# Side-chain swaps in a minibinder against a putative pyridoxamine 5'-phosphate oxidase domain

The target is a protein from Pseudomonadota containing a putative pyridoxamine 5'-phosphate oxidase domain. Its site consists largely of strands, which mix small nonpolar side chains with polar ones, along with parts of helices and loops.

Target sequence: MLNAAHAAFIGRYTSMSVAARDARNHPVVGRALGCRVSESRSRLTVFLSASRAAPVLACLKENGAIALAVTRPTTNETLQLKGAVVEILPLAAADAAEMAAYRESFVAELTSLGYGREFSKGVLAGNEDSVAVVVELVSVFDQTPGPRAGTRMEGRT

Starting binder, 87 residues: MESKLESFLKFLLRLLKGYKKKKKSDPFLAFKFFNVAAALAAMDDEEDDEEKEKMVEMARKFYEAMTKGGDDEAIEKFRKEIKEELK

Backbone model:
């Protein structure tokens, strides 16, 4: 599903936007606070603040359809991921360390763009009330602005 | 009754709400495009090619307003274009 390069890309130095939609196709968006890729790379566990991403979580509980846009802010390299929610769980013991590592990388990325460190940390607020959303991945698209935008990508290539 | 295009355009307007000329009220204005890409993906059911094409076009214009203009005039021009499409 994801190849190794995609798995390494999405986990560090990126902004992760998460979206869902209700039954009337109204979209809601939120920010992921990190992720974990399964050993087989067929699943993605995404960490969301229960309070800050409440509208997204409500939609996910209704229909399970989820999309992510994962962008490296310094280059605009972007992957779009689509999938279905398998379950929503409390954080596992190791998840806090993964979220901290992602946050450190995010702050470094924004700092290289000239943003302040405290401002950058504030973007990822909500770690303490987070839940783990387990996603079965369906598709990966290259959405990097340019001639290849919208190209479907297979994990085998 | 509300079409997917209508819903998407209203979402874009909501993202642009509060933008201000002098200070940019949202310092991550460029990151709002990342939200647009995610929302577009979440709404895509692969059934209506014309409506989907228009939503993709509007997402591209949002991106261009953020990257090529980045100032109040480019953003306000785009906001007006969205409002015209909603008529």
């Amino acid at each position: 599903m994801l190849n190794a390069a995609h798995a390494a890309f999405i986990g560090r130095y990126t902004s992760m936007s998460v979206a869902a939609r209700d039954a009337r196709n109204h979209p809601v968006v939120g920010r992921a606070l990190g992720c974990r890729v399964s050993e087989s790379r067929s699943r993605l566990t995404v960490f969301l603040s229960a309070s800050r991403a409440a509208p997204v979580l409500a939609c996910l509980k209704e229909n399970g359809a989820i999309a992510l846009a994962v962008t490296r802010p310094t280059t605009n390299e972007t992957l779009q991921l689509k999938g279905a929610v398998v379950e929503i769980l409390p954080l596992a013991a190791a998840d806090a360390a993964e979220m901290a590592a992602y946050r450190e990388s995010f702050v470094a990325e924004l700092t290289s763009l000239g943003y302040g460190r405290e401002f950058s940390k504030g973007v990822l607020a909500g770690n303490e009330d987070s839940v783990a959303v387990v996603v079965e991945l369906v598709s990966v698209f290259d959405q990097t602005p340019g001639p290849r935008a919208g190209t479907r990508m297979e994990g085998r290539t | 009754m509300e079409s997917k295009l209508e819903s998407f355009l209203k979402f874009l307007l909501r993202l642009l709400k509060g933008y201000k000329k002098k200070k940019k009220s949202d310092p991550f204005l460029a990151f709002k495009f990342f939200n647009v890409a995610a929302a577009l993906a979440a709404m895509d059911d692969e059934e209506d090619d014309e409506e989907k094409e228009k939503m993709v076009e509007m997402a591209r214009k949002f991106y261009e307003a953020m990257t090529k203009g980045g100032d109040d005039e480019a953003i306000e021009k785009f906001r007006k274009e969205i409002k015209e499409e909603l008529k």

All structures and binding effects described here are computed, and none is measured. Each candidate is made from the incumbent, the best design so far, and compared with it.

## Y63F

Problem: If Y63F goes into the binder, is the predicted complex more or less stable?

Solution: About equally stable, so the incumbent stays. In binder helix 3, either ring rests against target P145, suggesting that the tyrosine hydroxyl adds little.

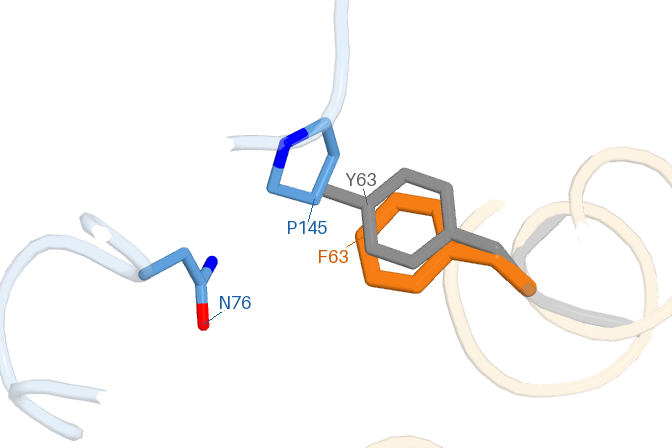
Y63F with target N76 and P145, showing the old side chain in gray, the new in orange and target residues in blue. Throughout, dashed lines are the polar contacts of just the one model drawn; the text follows the consensus of the predictions, so the two can differ.

## F11V + A42V

Problem: Should we expect F11V + A42V to leave binding intact, or change it?

Solution: Predicted binding changes for the worse. Binder F11 in helix 1 covers target P27 and V29, while A42 in helix 2 meets target A19 and A20. The candidate cannot be placed reliably, so its contacts are unknown. Valine may lack the ring's reach at position 11, but either swap could be responsible.

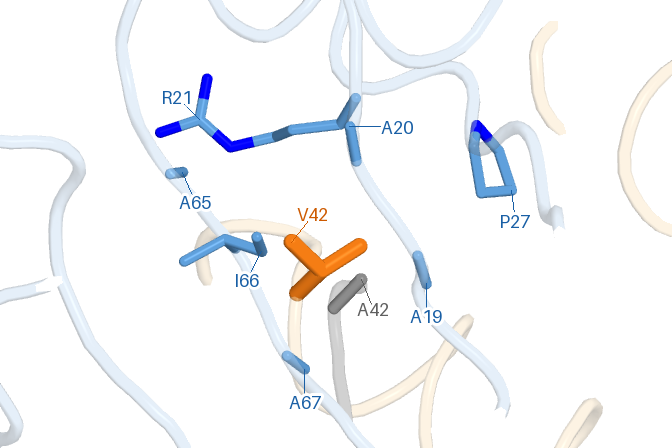
A42V with target A19, A20, R21 and A65 to A67.

## A38K + A39Y

Problem: Does A38K + A39Y sacrifice predicted binding strength?

Solution: Yes, a great deal. These helix 2 alanines lie against target S17 and P27, respectively. No dependable binding arrangement emerges with lysine and tyrosine, plausibly because their bulk keeps the helix from approaching closely.

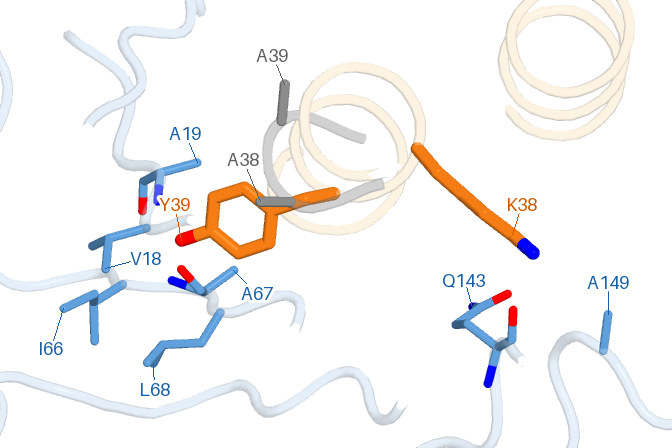
A38K + A39Y overlaid on the earlier pose, with target V18, A19 and I66 to L68.

## F11S + Y63V

Problem: If F11S + Y63V is made, does modelled binding suffer?

Solution: Yes, severely. The binder gives up two rings, F11 against target P27 and V29, and Y63 against target P145, and its placement becomes uncertain. Lost nonpolar contact is a likely cause, though each swap's share is unknown.

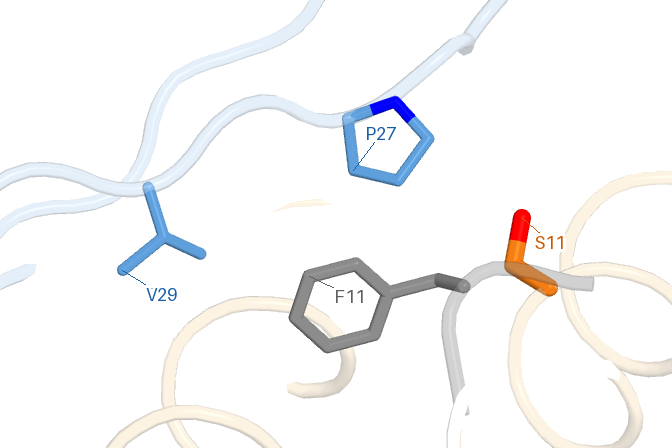
F11S with target P27 and V29.

## A38E + M43E

Problem: Is A38E + M43E predicted to improve on the incumbent?

Solution: No, it is a long step backward. In helix 2, A38 sits against target S17 and M43 against target P27. The glutamates' positions are unresolved, but burying negative charge at either spot would probably be costly.

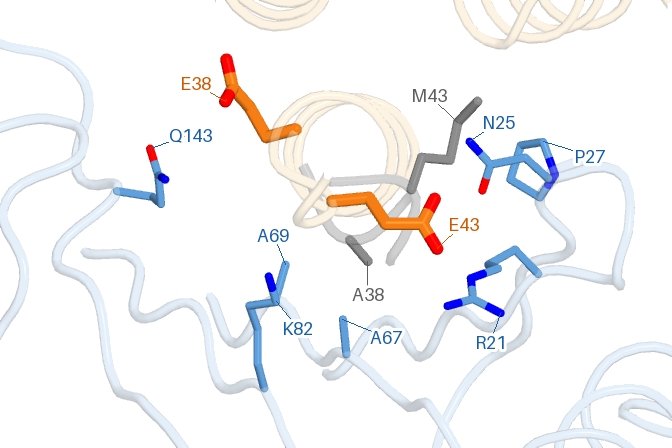
A38E + M43E overlaid on the earlier pose, with target R21, P27, A67 and K82.

## M43I

Problem: With M43I in the binder, is the computed complex more or less stable?

Solution: Less stable. Binder M43 leans on target P27, whereas the isoleucine candidate has no trustworthy placement. Both side chains are nonpolar, so shape probably matters: flexible methionine may fit where isoleucine, branched near the backbone, cannot.

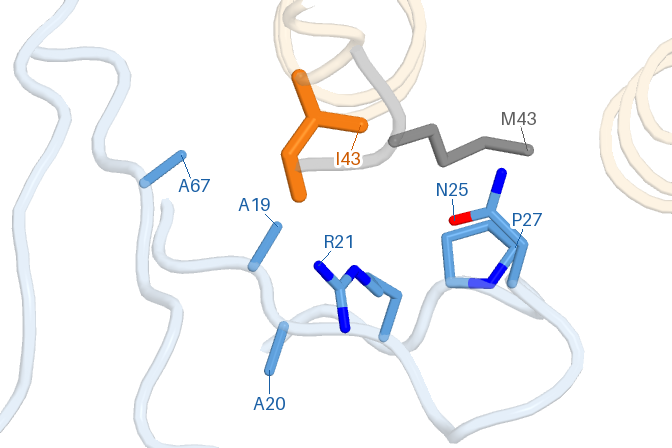
M43I overlaid on the earlier pose, with target R21, N25 and P27.

## A39L + Y63S

Problem: Should we expect A39L + Y63S to preserve binding, or alter it?

Solution: Predicted binding becomes far worse. Binder A39 touches target P27 and binder Y63 touches target P145, but their replacements cannot be located with confidence. Leucine may crowd the first contact, serine may forfeit the second, or both.

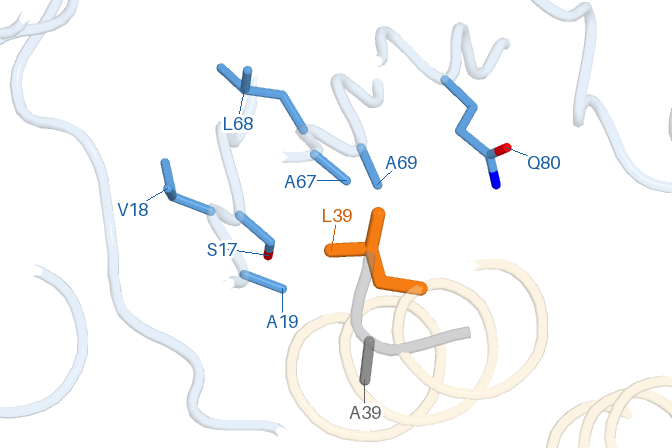
A39L overlaid on the earlier pose, with target S17 to A19 and A67 to A69.

## F34S

Problem: Does F34S sacrifice predicted binding strength?

Solution: No, predicted strength improves, and this candidate becomes the incumbent. In helix 2, F34 lies against target S15 and T71, whereas serine forms a hydrogen bond with T71. A small hydroxyl group may suit these polar neighbours better than a large ring. Binder F31 also gains contact with target S15, while binder P27 loses target F119.

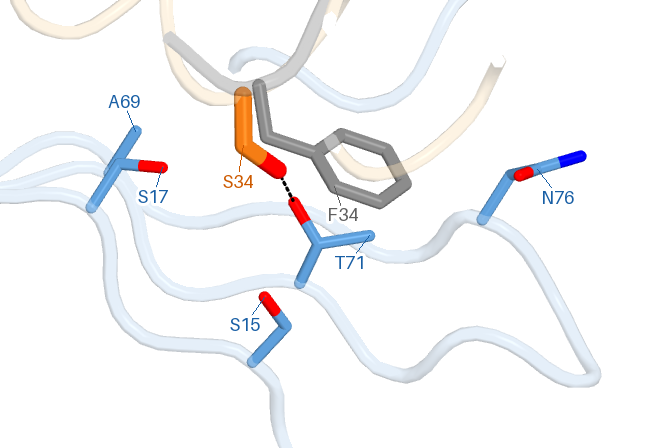
F34S with target S15, S17 and T71.

## K4R + S25D

Problem: If K4R + S25D is made, does modelled binding suffer?

Solution: No, it holds steady, and neither swap is kept. In helix 1, arginine meets target N25 just as lysine does. Binder loop position 25 retains its backbone hydrogen bond to target Y115, an interaction that probably depends little on the side chain.

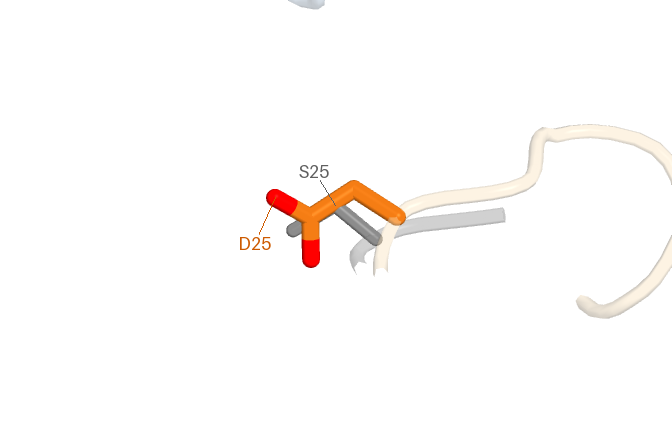
S25D, with no target residue near enough to draw.

## A30Q + A42L

Problem: Is A30Q + A42L predicted to be an improvement on the incumbent?

Solution: Yes, and both helix 2 swaps carry forward. Binder A30 only grazes target N76, while the longer glutamine hydrogen-bonds to it. Leucine at 42 keeps alanine's contacts with target A19 and A20 and extends to R21, P27, A65, I66 and A67, apparently filling a largely nonpolar patch. Either gain or both may outweigh losses elsewhere, such as binder F31 leaving target L110.

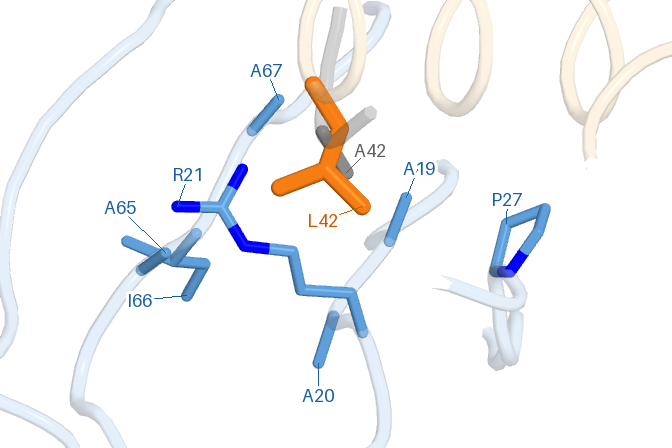
A42L with target A19 to R21, P27 and A65 to A67.

## M43A

Problem: If M43A goes into the binder, is the predicted complex more or less stable?

Solution: Much less stable. Methionine reaches target P27, but alanine makes no lasting contact with the target. Binder A38 also loses target L68, and new hydrogen bonds elsewhere do not compensate. Together with M43I, this suggests that the position needs both reach and a suitable shape.

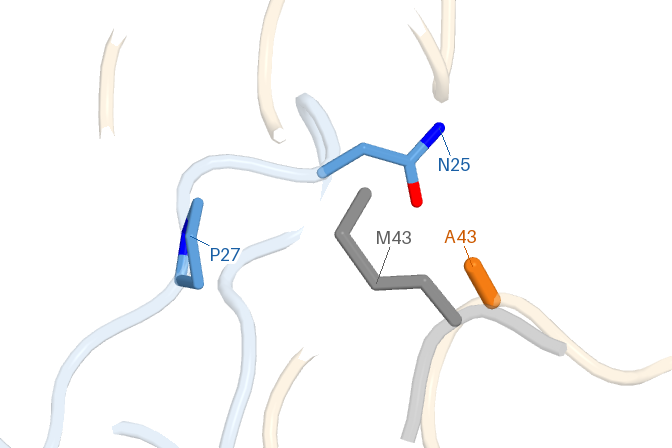
M43A with target N25 and P27.

## A37Q + A39V

Problem: Should we expect A37Q + A39V to leave binding intact, or change it?

Solution: Predicted binding changes for the better, giving a new incumbent. In helix 2, position 37 trades a backbone hydrogen bond to target Q80 for faint contact with A69 and Q80. Valine at 39 keeps the contact with target P27, perhaps fitting more snugly. Elsewhere, binder S7 gains a hydrogen bond to the backbone of target N25, and binder K4 no longer sits near the similarly charged target R21. These contacts do not reveal which swap helps.

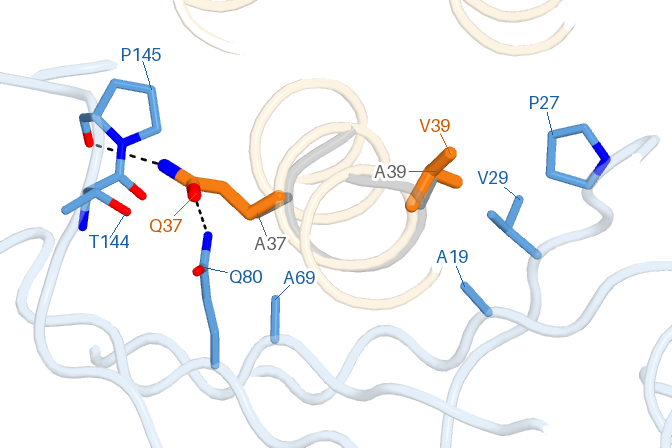
A37Q + A39V with target P27, A69 and Q80.

## T67M

Problem: Does T67M sacrifice computed binding strength?

Solution: Yes, heavily. In helix 3, T67 just brushes target E154, and methionine finds no consistent partner. The binder shifts: its P27 leaves target F119, and its S34, hydrogen-bonded to target S17 in the incumbent, switches to T71. The slight original contact does not explain so large an effect.

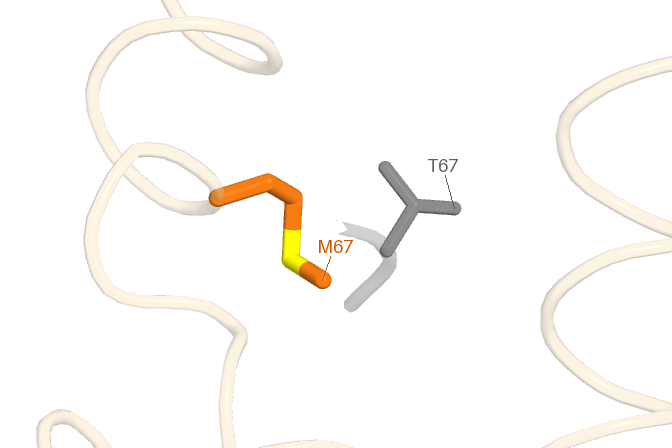
T67M with the old binder overlaid on the new pose and no target residue near enough to draw.

## K4Y

Problem: If K4Y is made, does predicted binding suffer?

Solution: No, it holds steady, and the incumbent stays. Lysine in helix 1 hardly meets target N25, while tyrosine rests against it and hydrogen-bonds to target R21. However, hydrogen bonds from binder S34 to target S17 and from the binder's D44 backbone to target K82 disappear, possibly cancelling the gain.

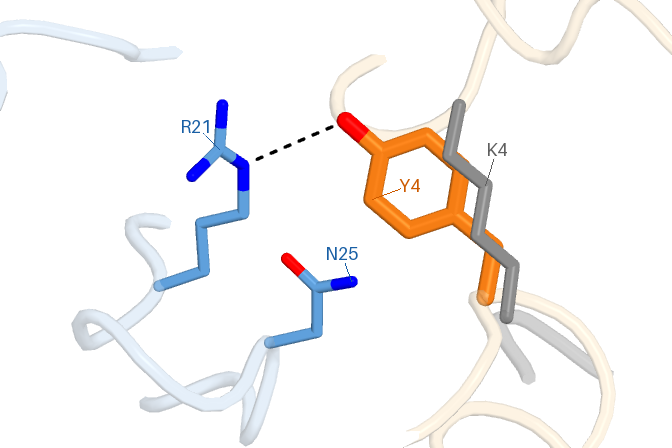
K4Y with target R21 and N25.

## M1H + K4Y

Problem: Is M1H + K4Y predicted to improve on the incumbent?

Solution: No, the two are roughly equal, and the swaps are not kept. At the binder's tip, M1 has no regular partner and histidine only skims target R24. Binder Y4 again engages target R21 and N25, and the same two hydrogen bonds are lost. Histidine appears to add little to K4Y alone.

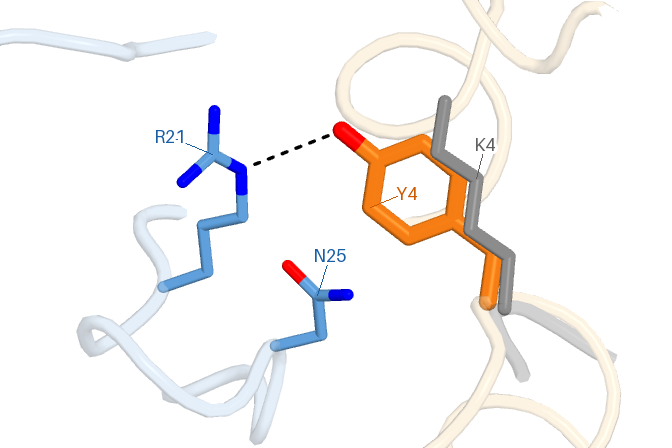
The K4Y swap of this pair, with target R21 and N25.

## What the target asks of a binder

The best design carries A30Q + F34S + A37Q + A39V + A42L. It is predicted to bind far better than the start, with a confidently modelled interface.

Final sequence: MESKLESFLKFLLRLLKGYKKKKKSDPFLQFKFSNVQAVLALMDDEEDDEEKEKMVEMARKFYEAMTKGGDDEAIEKFRKEIKEELK

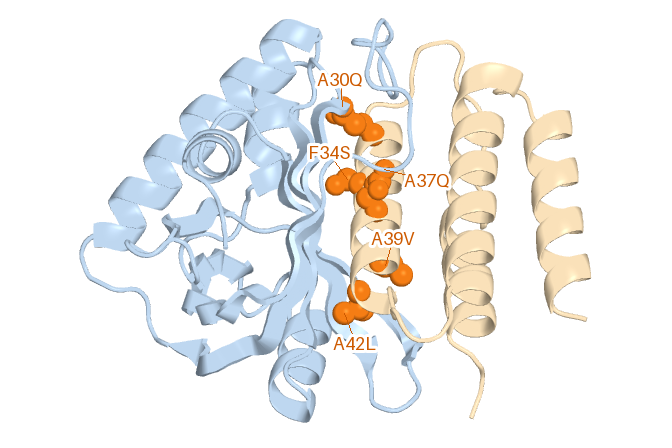
The final complex, with the target in pale blue, the binder in pale orange and side chains that differ from the start as orange spheres.

The predictions favor an interface built around binder helix 2. Its early part suits polar side chains: Q30 hydrogen-bonds to target N76 and the backbone of P73, while S34 and N35 bond to target S17. Between them, binder F31 lies against target R31, F106 and V123. The later part suits nonpolar side chains of particular sizes: small A38 against target S17 and L68, compact V39 and long, flexible M43 against target P27, and L42 across target A19 to R21 and A65 to A67. Of the retained swaps, only F34S is tested alone.

Outside that helix, the predictions favor keeping binder T67 and, on evidence from paired swaps, the rings at 11 and 63. Tyrosine and phenylalanine serve about equally at 63, and positions 1, 4 and 25 tolerate the swaps tried without clear benefit. The predictions argue against shortening or branching M43 and, less certainly, against long charged side chains at 38 or ones as large as leucine at 39.